User: The target is a DUF1659 domain-containing protein from Aminobacterium: MEVYIPMESRLQIRVNIGFDDNGDPVTRSLNFADVQSEAVALNVAAVSAALGGLLDYPITETRKIDTNVVE
The starting design is a 78-residue minibinder: DLEDDSPAAAAEYVASTVAALGNAFRANGFETASEDAVEQRIRDRFSVEELSKARKGTSDDIVIDFLEAVMDLLLQVQ

Co-folded model of the target and the binder:
């Protein structure tokens, strides 16, 4: 019987800082490690929104990235 | 006041940013490191000139690096 064993999780907040000469969006990512693997989406979204209030750039996506070992 | 490039203006900007993000984290169930410790580590990592650029928004990379560093340090609970 296999299970996922959580290893680490991080949050990644992606922002649009403008467009290049071809009109393609230029994206930057903010990454923070040490997020609890059980952090819930509602709370992650709220923190992302608070960051959005401090940025002049629109947030395009918020990701929680989880690493697991299958055992 | 906000146009002052002094160390005091930079320190105030760091303190207010750390407080805003720290409050947001804690309000949403995250533990945070000591805000004073985070502020000190930020001032050790970023120069007054870099913090002034972040405050004024004159360098996209510096603003993003600064905010990323603040959030990352707040989550490094000891």
């Amino acid at each position: 019987m296999e299970v996922y064993i959580p290893m680490e999780s991080r949050l990644q907040i992606r922002v649009n800082i403008g467009f290049d000469d071809n009109g393609d969006p230029v994206t930057r990512s903010l990454n923070f490690a040490d997020v609890q693997s059980e952090a819930v989406a509602l709370n992650v979204a709220a923190v992302s929104a608070a960051l959005g209030g401090l940025l002049d750039y629109p947030i395009t996506e918020t990701r929680k990235i989880d690493t697991n070992v299958v055992e | 006041d906000l146009e002052d490039d002094s160390p005091a203006a930079a320190a105030e900007y760091v303190a207010s940013t750390v407080a805003a993000l720290g409050n947001a984290f804690r309000a949403n169930g995250f533990e945070t490191a000591s805000e004073d410790a985070v502020e000190q580590r930020i001032r050790d990592r970023f120069s007054v000139e870099e913090l002034s650029k972040a405050r004024k928004g004159t360098s996209d990379d510096i603003v993003i690096d600064f905010l990323e560093a603040v959030m990352d340090l707040l989550l490094q609970v000891q």
Where do they meet?

Expert: Binder helix 1 and the following loop lie against the target helix bearing Asn43, Val47, Leu51 and Leu54. Binder helix 4 runs along the target strand from Arg28 to Ala33 and reaches target Tyr57. All structures and binding effects here, however plausible, are computed rather than measured.

User: Is a binder with isoleucine in place of Leu21, aspartate in place of Met71 and methionine in place of Asp72 worse than the start?

Expert: Yes, it is predicted to be far worse. In the start, our baseline, Leu21 and Met71 both touch target Leu51. The variant has no reliable pose, though burying a charge at 71 may be costly.

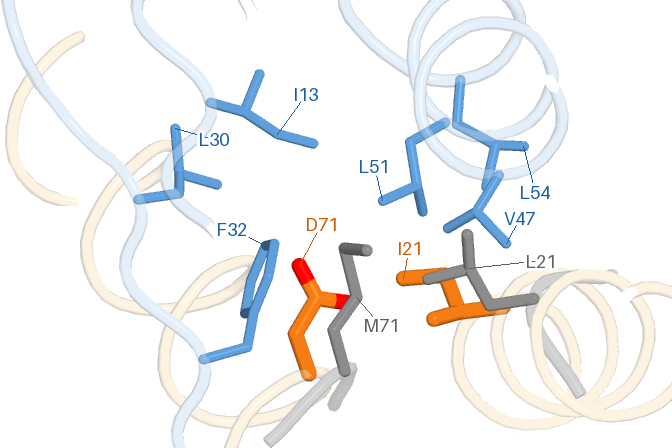
Isoleucine at 21 and aspartate at 71 near target Phe32 and Leu51, with old side chains gray, new ones orange and the target blue. Each close-up shows one of several predicted models, with close polar atoms joined by dashes; the text goes by what most predictions agree on, which may be fewer bonds.

User: True or false: glycine in place of Asp60, leucine in place of Glu68 and phenylalanine in place of Met71 would boost affinity.

Expert: False; predicted affinity drops sharply, and no convincing complex forms. Leucine's side chain cannot reproduce Glu68's hydrogen bond to the backbone of target Asn31, which may contribute.

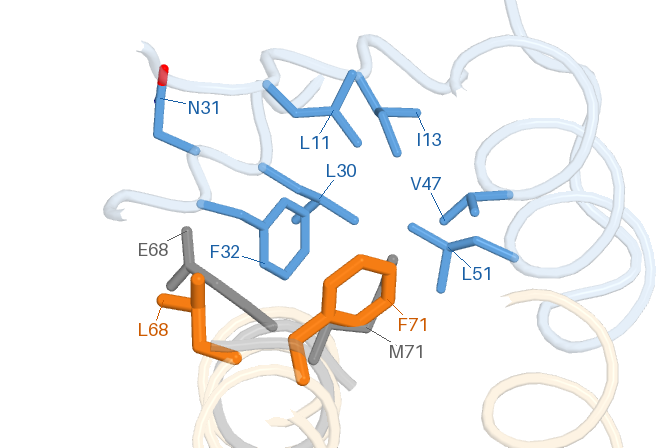
Leucine at 68 and phenylalanine at 71 near target Asn31 and Phe32.

User: Do tyrosine in place of Phe30, glutamine in place of Asp61 and phenylalanine in place of Ile64 help or hurt?

Expert: They hurt predicted binding badly. Baseline Asp61 pairs with target Arg28, and Ile64 rests against it. Changing both might unsettle that patch, but the variant's placement is too uncertain to tell.

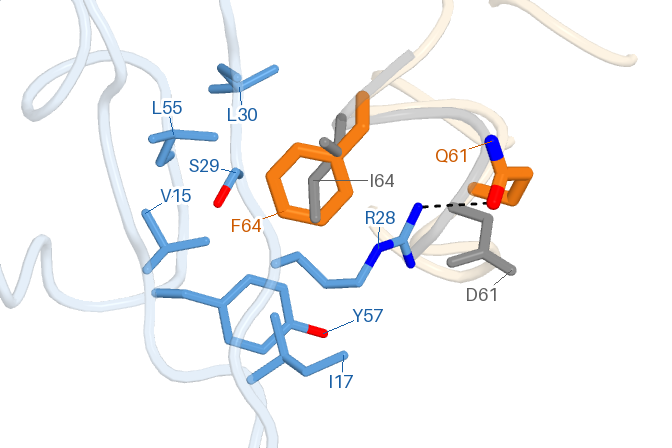
Glutamine at 61 and phenylalanine at 64 near target Arg28 and Leu30.

User: Does leucine in place of Phe25 improve binding, or is it a liability?

Expert: It greatly improves predicted binding and becomes the baseline. Both side chains touch target Val47, but binder Gly29 and Phe30 now reach target Gln36, and binder Asp65 pairs with target Arg28, although Leu67 leaves target Leu51. The smaller hydrophobic residue may let the binder settle better.

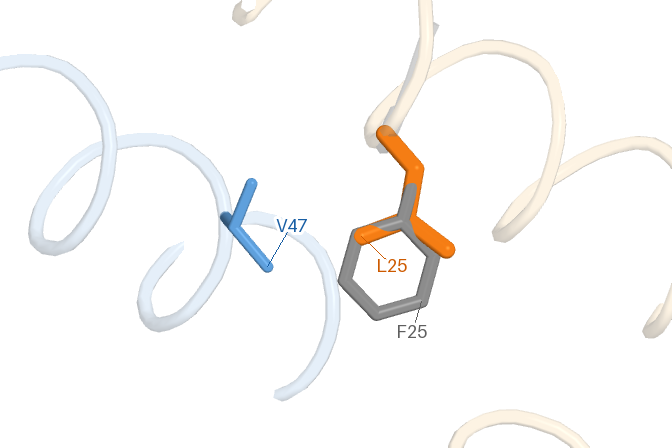
Leucine in place of Phe25 beside target Val47.

User: What do tyrosine in place of Asp60, tryptophan in place of Ile64 and leucine in place of Met71 do to binding?

Expert: They weaken it severely in the prediction, leaving no dependable pose. Ile64 fits among target Arg28, Leu30 and Tyr57, where tryptophan may be too bulky, though its effect is not isolated.

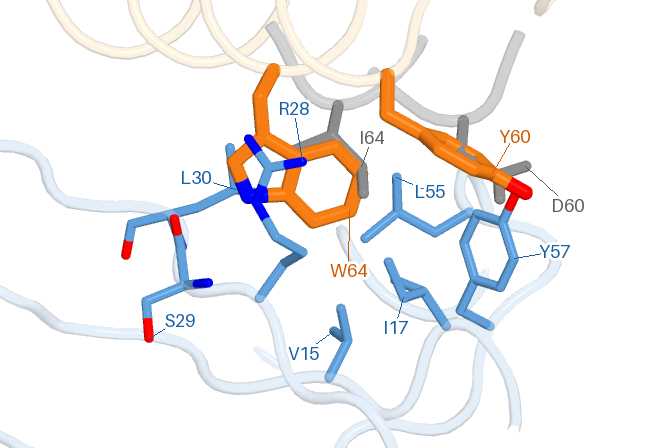
Tyrosine at 60 and tryptophan at 64 near target Arg28 and Tyr57.

User: Is the variant with glutamine in place of Asn28, histidine in place of Gly29 and asparagine in place of Phe30 worse than the baseline?

Expert: Yes, it is modelled as far worse and cannot be placed reliably. The original segment covers target Gln36, Ala39, Asn43 and Val47, perhaps relying on glycine's flexibility and phenylalanine's broad nonpolar face.

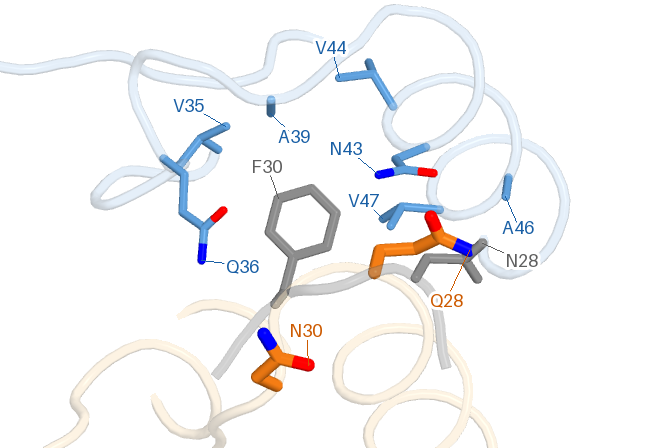
Glutamine at 28 and asparagine at 30 near target Asn43 and Val47.

User: True or false: tyrosine in place of Leu21, glutamine in place of Asp61 and tyrosine in place of Ile64 would raise affinity.

Expert: False; expected affinity falls steeply. Leu21 normally nestles against target Leu51 and Leu54, and Ile64 against target Leu30. Tyrosines could crowd these spots, but no trustworthy pose confirms it.

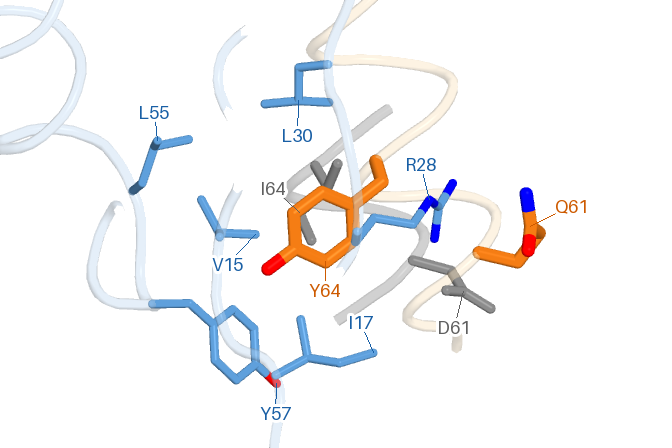
Glutamine at 61 and tyrosine at 64 near target Arg28 and Leu30.

User: Does methionine in place of Asp60 help or hurt?

Expert: It hurts predicted binding. Methionine reaches target Ile17 but gives up the hydrogen bond to target Tyr57. The binder also loses its contacts with target Gln36 and the salt bridge made by its Asp65, suggesting that the long side chain shifts it.

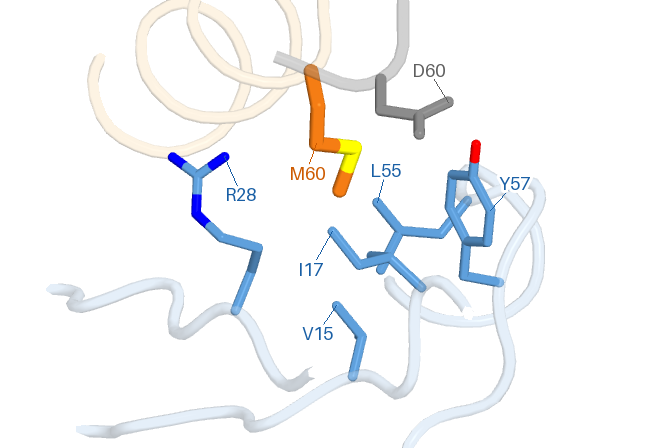
Methionine in place of Asp60 near target Ile17 and Tyr57.

User: Is glutamine in place of Asp61, by itself, an improvement or a liability?

Expert: It is a predicted liability. The salt bridge to target Arg28 becomes a hydrogen bond, binder Asp65 loses its own bridge there, and binder Asp72 approaches the like-charged target Asp34. A negative charge seems useful at 61.

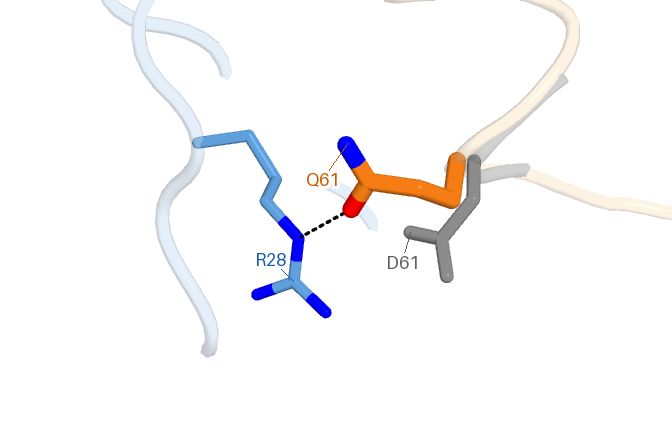
Glutamine in place of Asp61 beside target Arg28.

User: What happens with isoleucine in place of Ala24, alanine in place of Phe30 and leucine in place of Asp61?

Expert: Computed binding weakens greatly, with no clear docking position. The mutations remove the ring covering target Val47 and the charge facing target Arg28, while adding bulk near target Ala50. Any of these could matter.

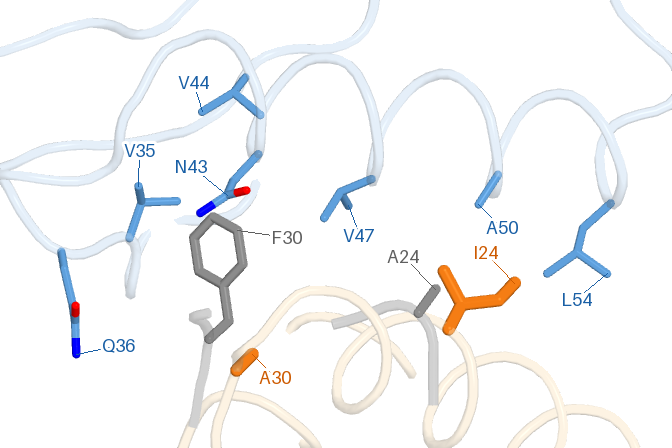
Isoleucine at 24 and alanine at 30 near target Val47 and Ala50.

User: Is binding worse with serine in place of Asn28, aspartate in place of Glu68 and isoleucine in place of Met71?

Expert: Yes, far worse by prediction, and the pose is uncertain. Aspartate may be too short to reach the backbone of target Asn31, and branched isoleucine may fit target Phe32 less well than flexible methionine.

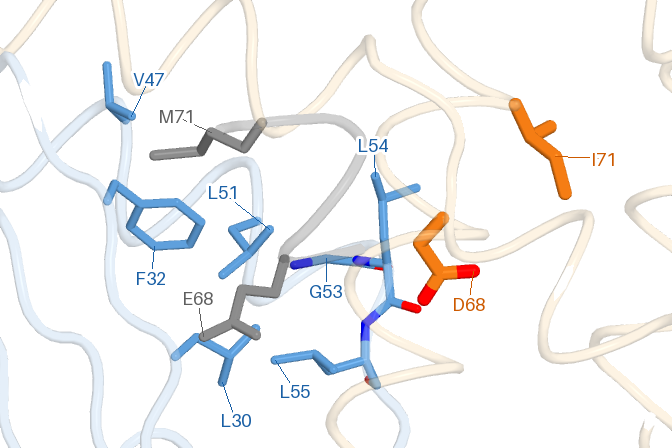
Aspartate at 68 and isoleucine at 71, overlaid on the baseline pose near target Leu30 and Phe32.

User: True or false: serine in place of Asp60, lysine in place of Val63 and glutamate in place of Asp65 would boost affinity.

Expert: True, predicted affinity goes up, and this becomes the baseline. Lys63 forms a salt bridge with target Asp56, Ser60 touches target Ile17 and Tyr57, and Leu67 regains target Leu51. Together these apparently outweigh losing the bridge from position 65 to target Arg28.

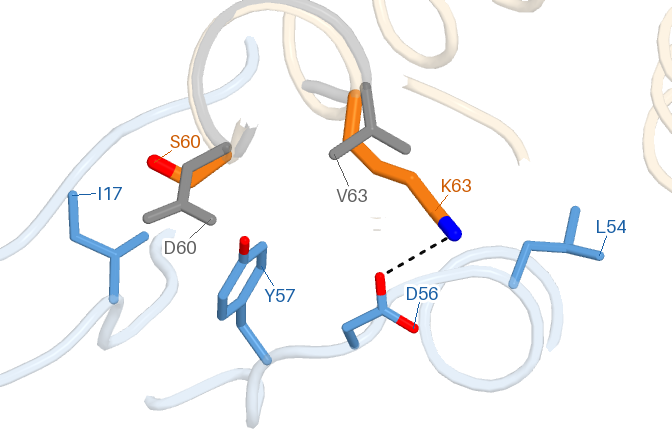
Serine at 60 and lysine at 63 near target Asp56 and Tyr57.

User: Do leucine in place of Ala20, asparagine in place of Lys63 and tyrosine in place of Met71 help or hurt?

Expert: They hurt modelled binding severely. The charge that pairs with target Asp56 disappears, and larger residues face target Leu54 and Phe32. Without a credible pose, the cause stays open.

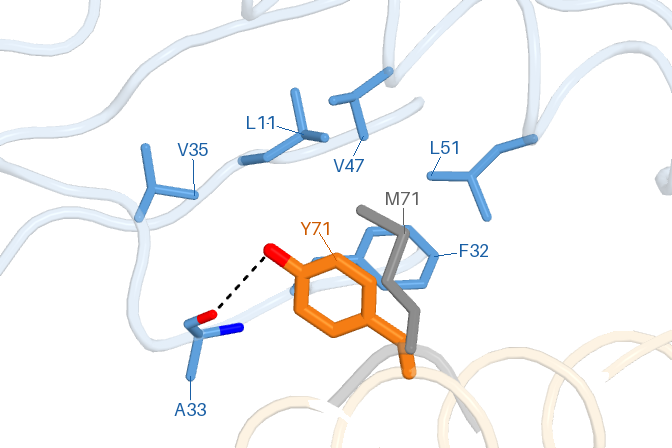
Tyrosine in place of Met71 near target Phe32 and Val47.

User: Does tyrosine in place of Met71 alone improve binding, or is it a liability?

Expert: It is a major predicted liability. Tyrosine keeps contact with target Phe32 and bonds to the backbone of target Ala33, but loses target Val47. Binder Leu21 also leaves target Leu54, and Phe30 leaves target Ala39 and Asn43, as though the ring wedges the partners apart.

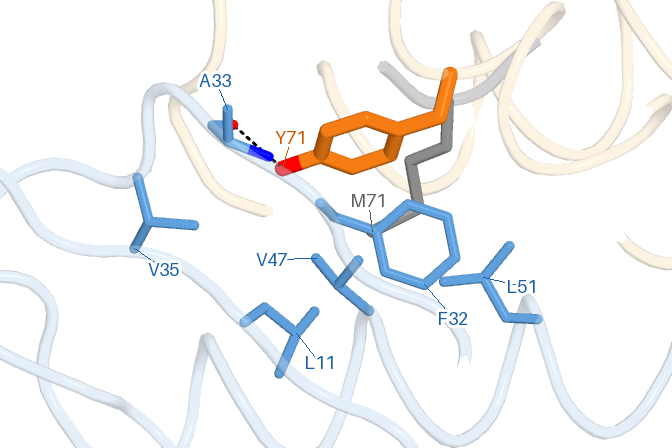
Tyrosine in place of Met71 near target Phe32 and Ala33.

User: What do threonine in place of Ala20, alanine in place of Ser60 and asparagine in place of Asp72 do?

Expert: They strengthen predicted binding, and all three join the baseline. Asn72 hydrogen-bonds to the target backbone at Asn31 and Ala33, which aspartate only grazed, perhaps because an amide can both donate and accept. Thr20 sits more fully against target Leu54, while Ala60 keeps serine's contacts. Binder Met71 loses target Val47, and Leu75 loses target Phe32. No single mutation can take the credit.

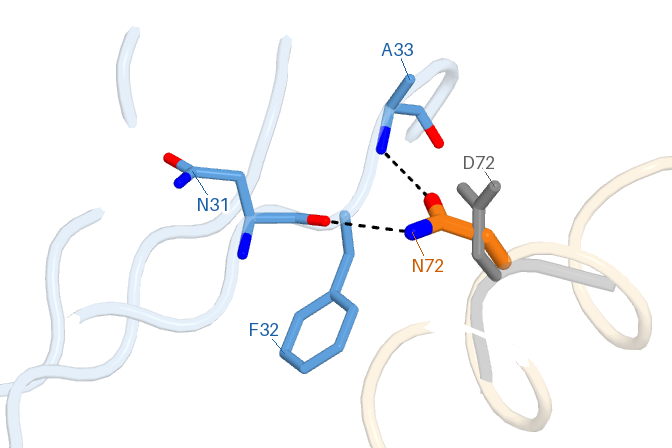
Asparagine in place of Asp72 beside target Asn31, Phe32 and Ala33.

User: Is the variant with tyrosine in place of Asn28, tyrosine in place of Ile64 and isoleucine in place of Glu68 worse than the baseline?

Expert: Yes, it is computed to be far worse, with no well-defined complex. Isoleucine forfeits the hydrogen bond to target Asn31, and the rings may crowd target Asn43 and Leu30.

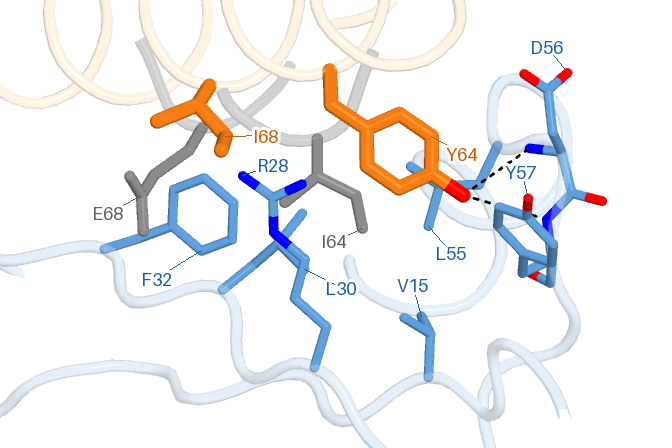
Tyrosine at 64 and isoleucine at 68 near target Leu30 and Phe32.

User: True or false: valine in place of Ala60 would increase affinity.

Expert: False; predicted affinity stays level, so alanine remains. Both residues lie against target Ile17 and Tyr57, and valine's extra methyl groups find no new partner.

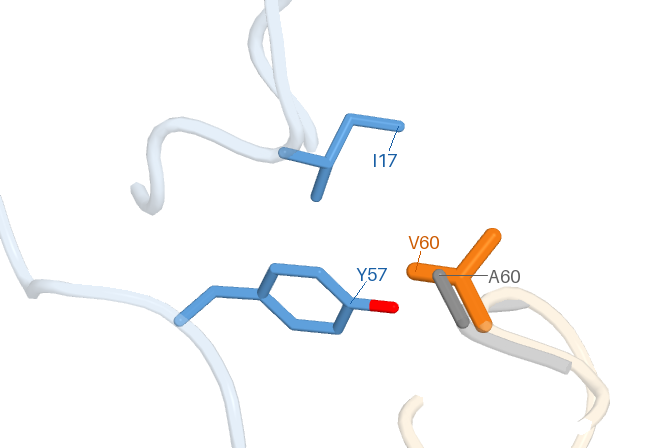
Valine in place of Ala60 beside target Ile17 and Tyr57.

User: Do methionine in place of Ala60, glutamate in place of Asp61 and arginine in place of Lys63 help or hurt?

Expert: They hurt expected binding. Met60 keeps the same neighbours and Arg63 still pairs with target Asp56, but Glu61 only brushes target Arg28. That salt bridge may depend on length as well as charge, although methionine could also contribute.

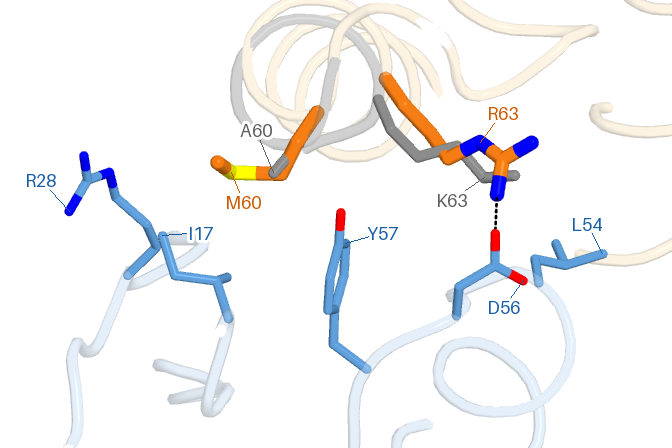
Methionine at 60 and arginine at 63 near target Ile17 and Asp56.

User: Are isoleucine in place of Phe30, lysine in place of Asp61 and tyrosine in place of Asn72 an improvement or a liability?

Expert: They are a large predicted liability. Ile30 keeps only target Asn43, Lys61 cannot pair with the positive target Arg28, and Tyr72 loses the bonds to the target backbone. Binder Asn28 also leaves target Asn43 and Val47, and new contacts elsewhere apparently fail to compensate.

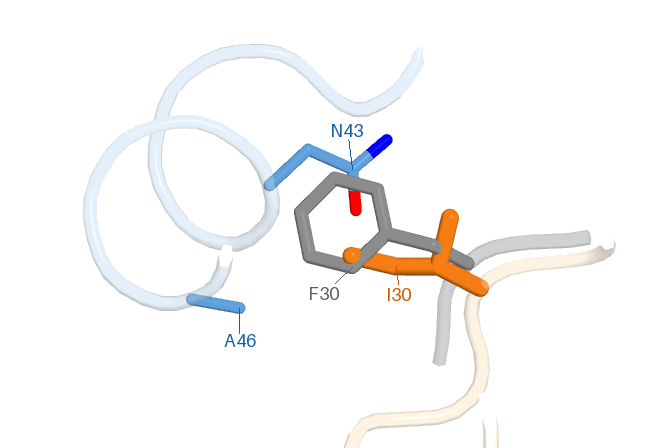
Isoleucine in place of Phe30 near target Asn43 and Ala46, with the baseline overlaid on the new pose.

User: Which design is best overall?

Expert: The one carrying Thr20, Leu25, Ala60, Lys63, Glu65 and Asn72. It has a confidently modelled interface and is predicted to bind far better than the start: DLEDDSPAAAAEYVASTVATLGNALRANGFETASEDAVEQRIRDRFSVEELSKARKGTSADIKIEFLEAVMNLLLQVQ

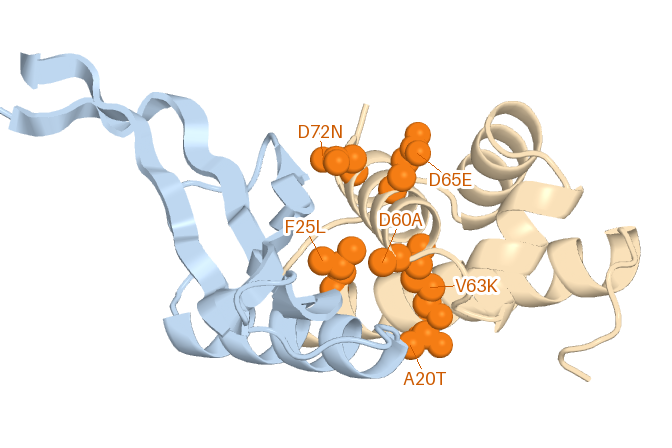
The final complex, with the target pale blue, the binder pale orange and side chains that differ from the start as orange spheres.

User: What does this target want from a binder?

Expert: Along the target helix, the predictions favor leucines at binder positions 21 and 25, with Thr20 nearby and Asn28, Gly29 and Phe30 covering target Asn43 and Gln36. Only Leu25 shows its benefit as a single mutation.

On binder helix 4, they favor a nonaromatic, hydrophobic strip of Ile64, Leu67 and Met71, with a small residue such as alanine or valine at 60. Around it, Asp61 and Lys63 complement the charges of target Arg28 and Asp56, while Glu68 and Asn72 hydrogen-bond to the target strand's backbone.

They disfavor phenylalanine at 25, methionine at 60, glutamine at 61 and tyrosine at 71. Aromatics at 64 and replacements for Phe30 or Glu68 also look risky, though that evidence comes only from combined mutations.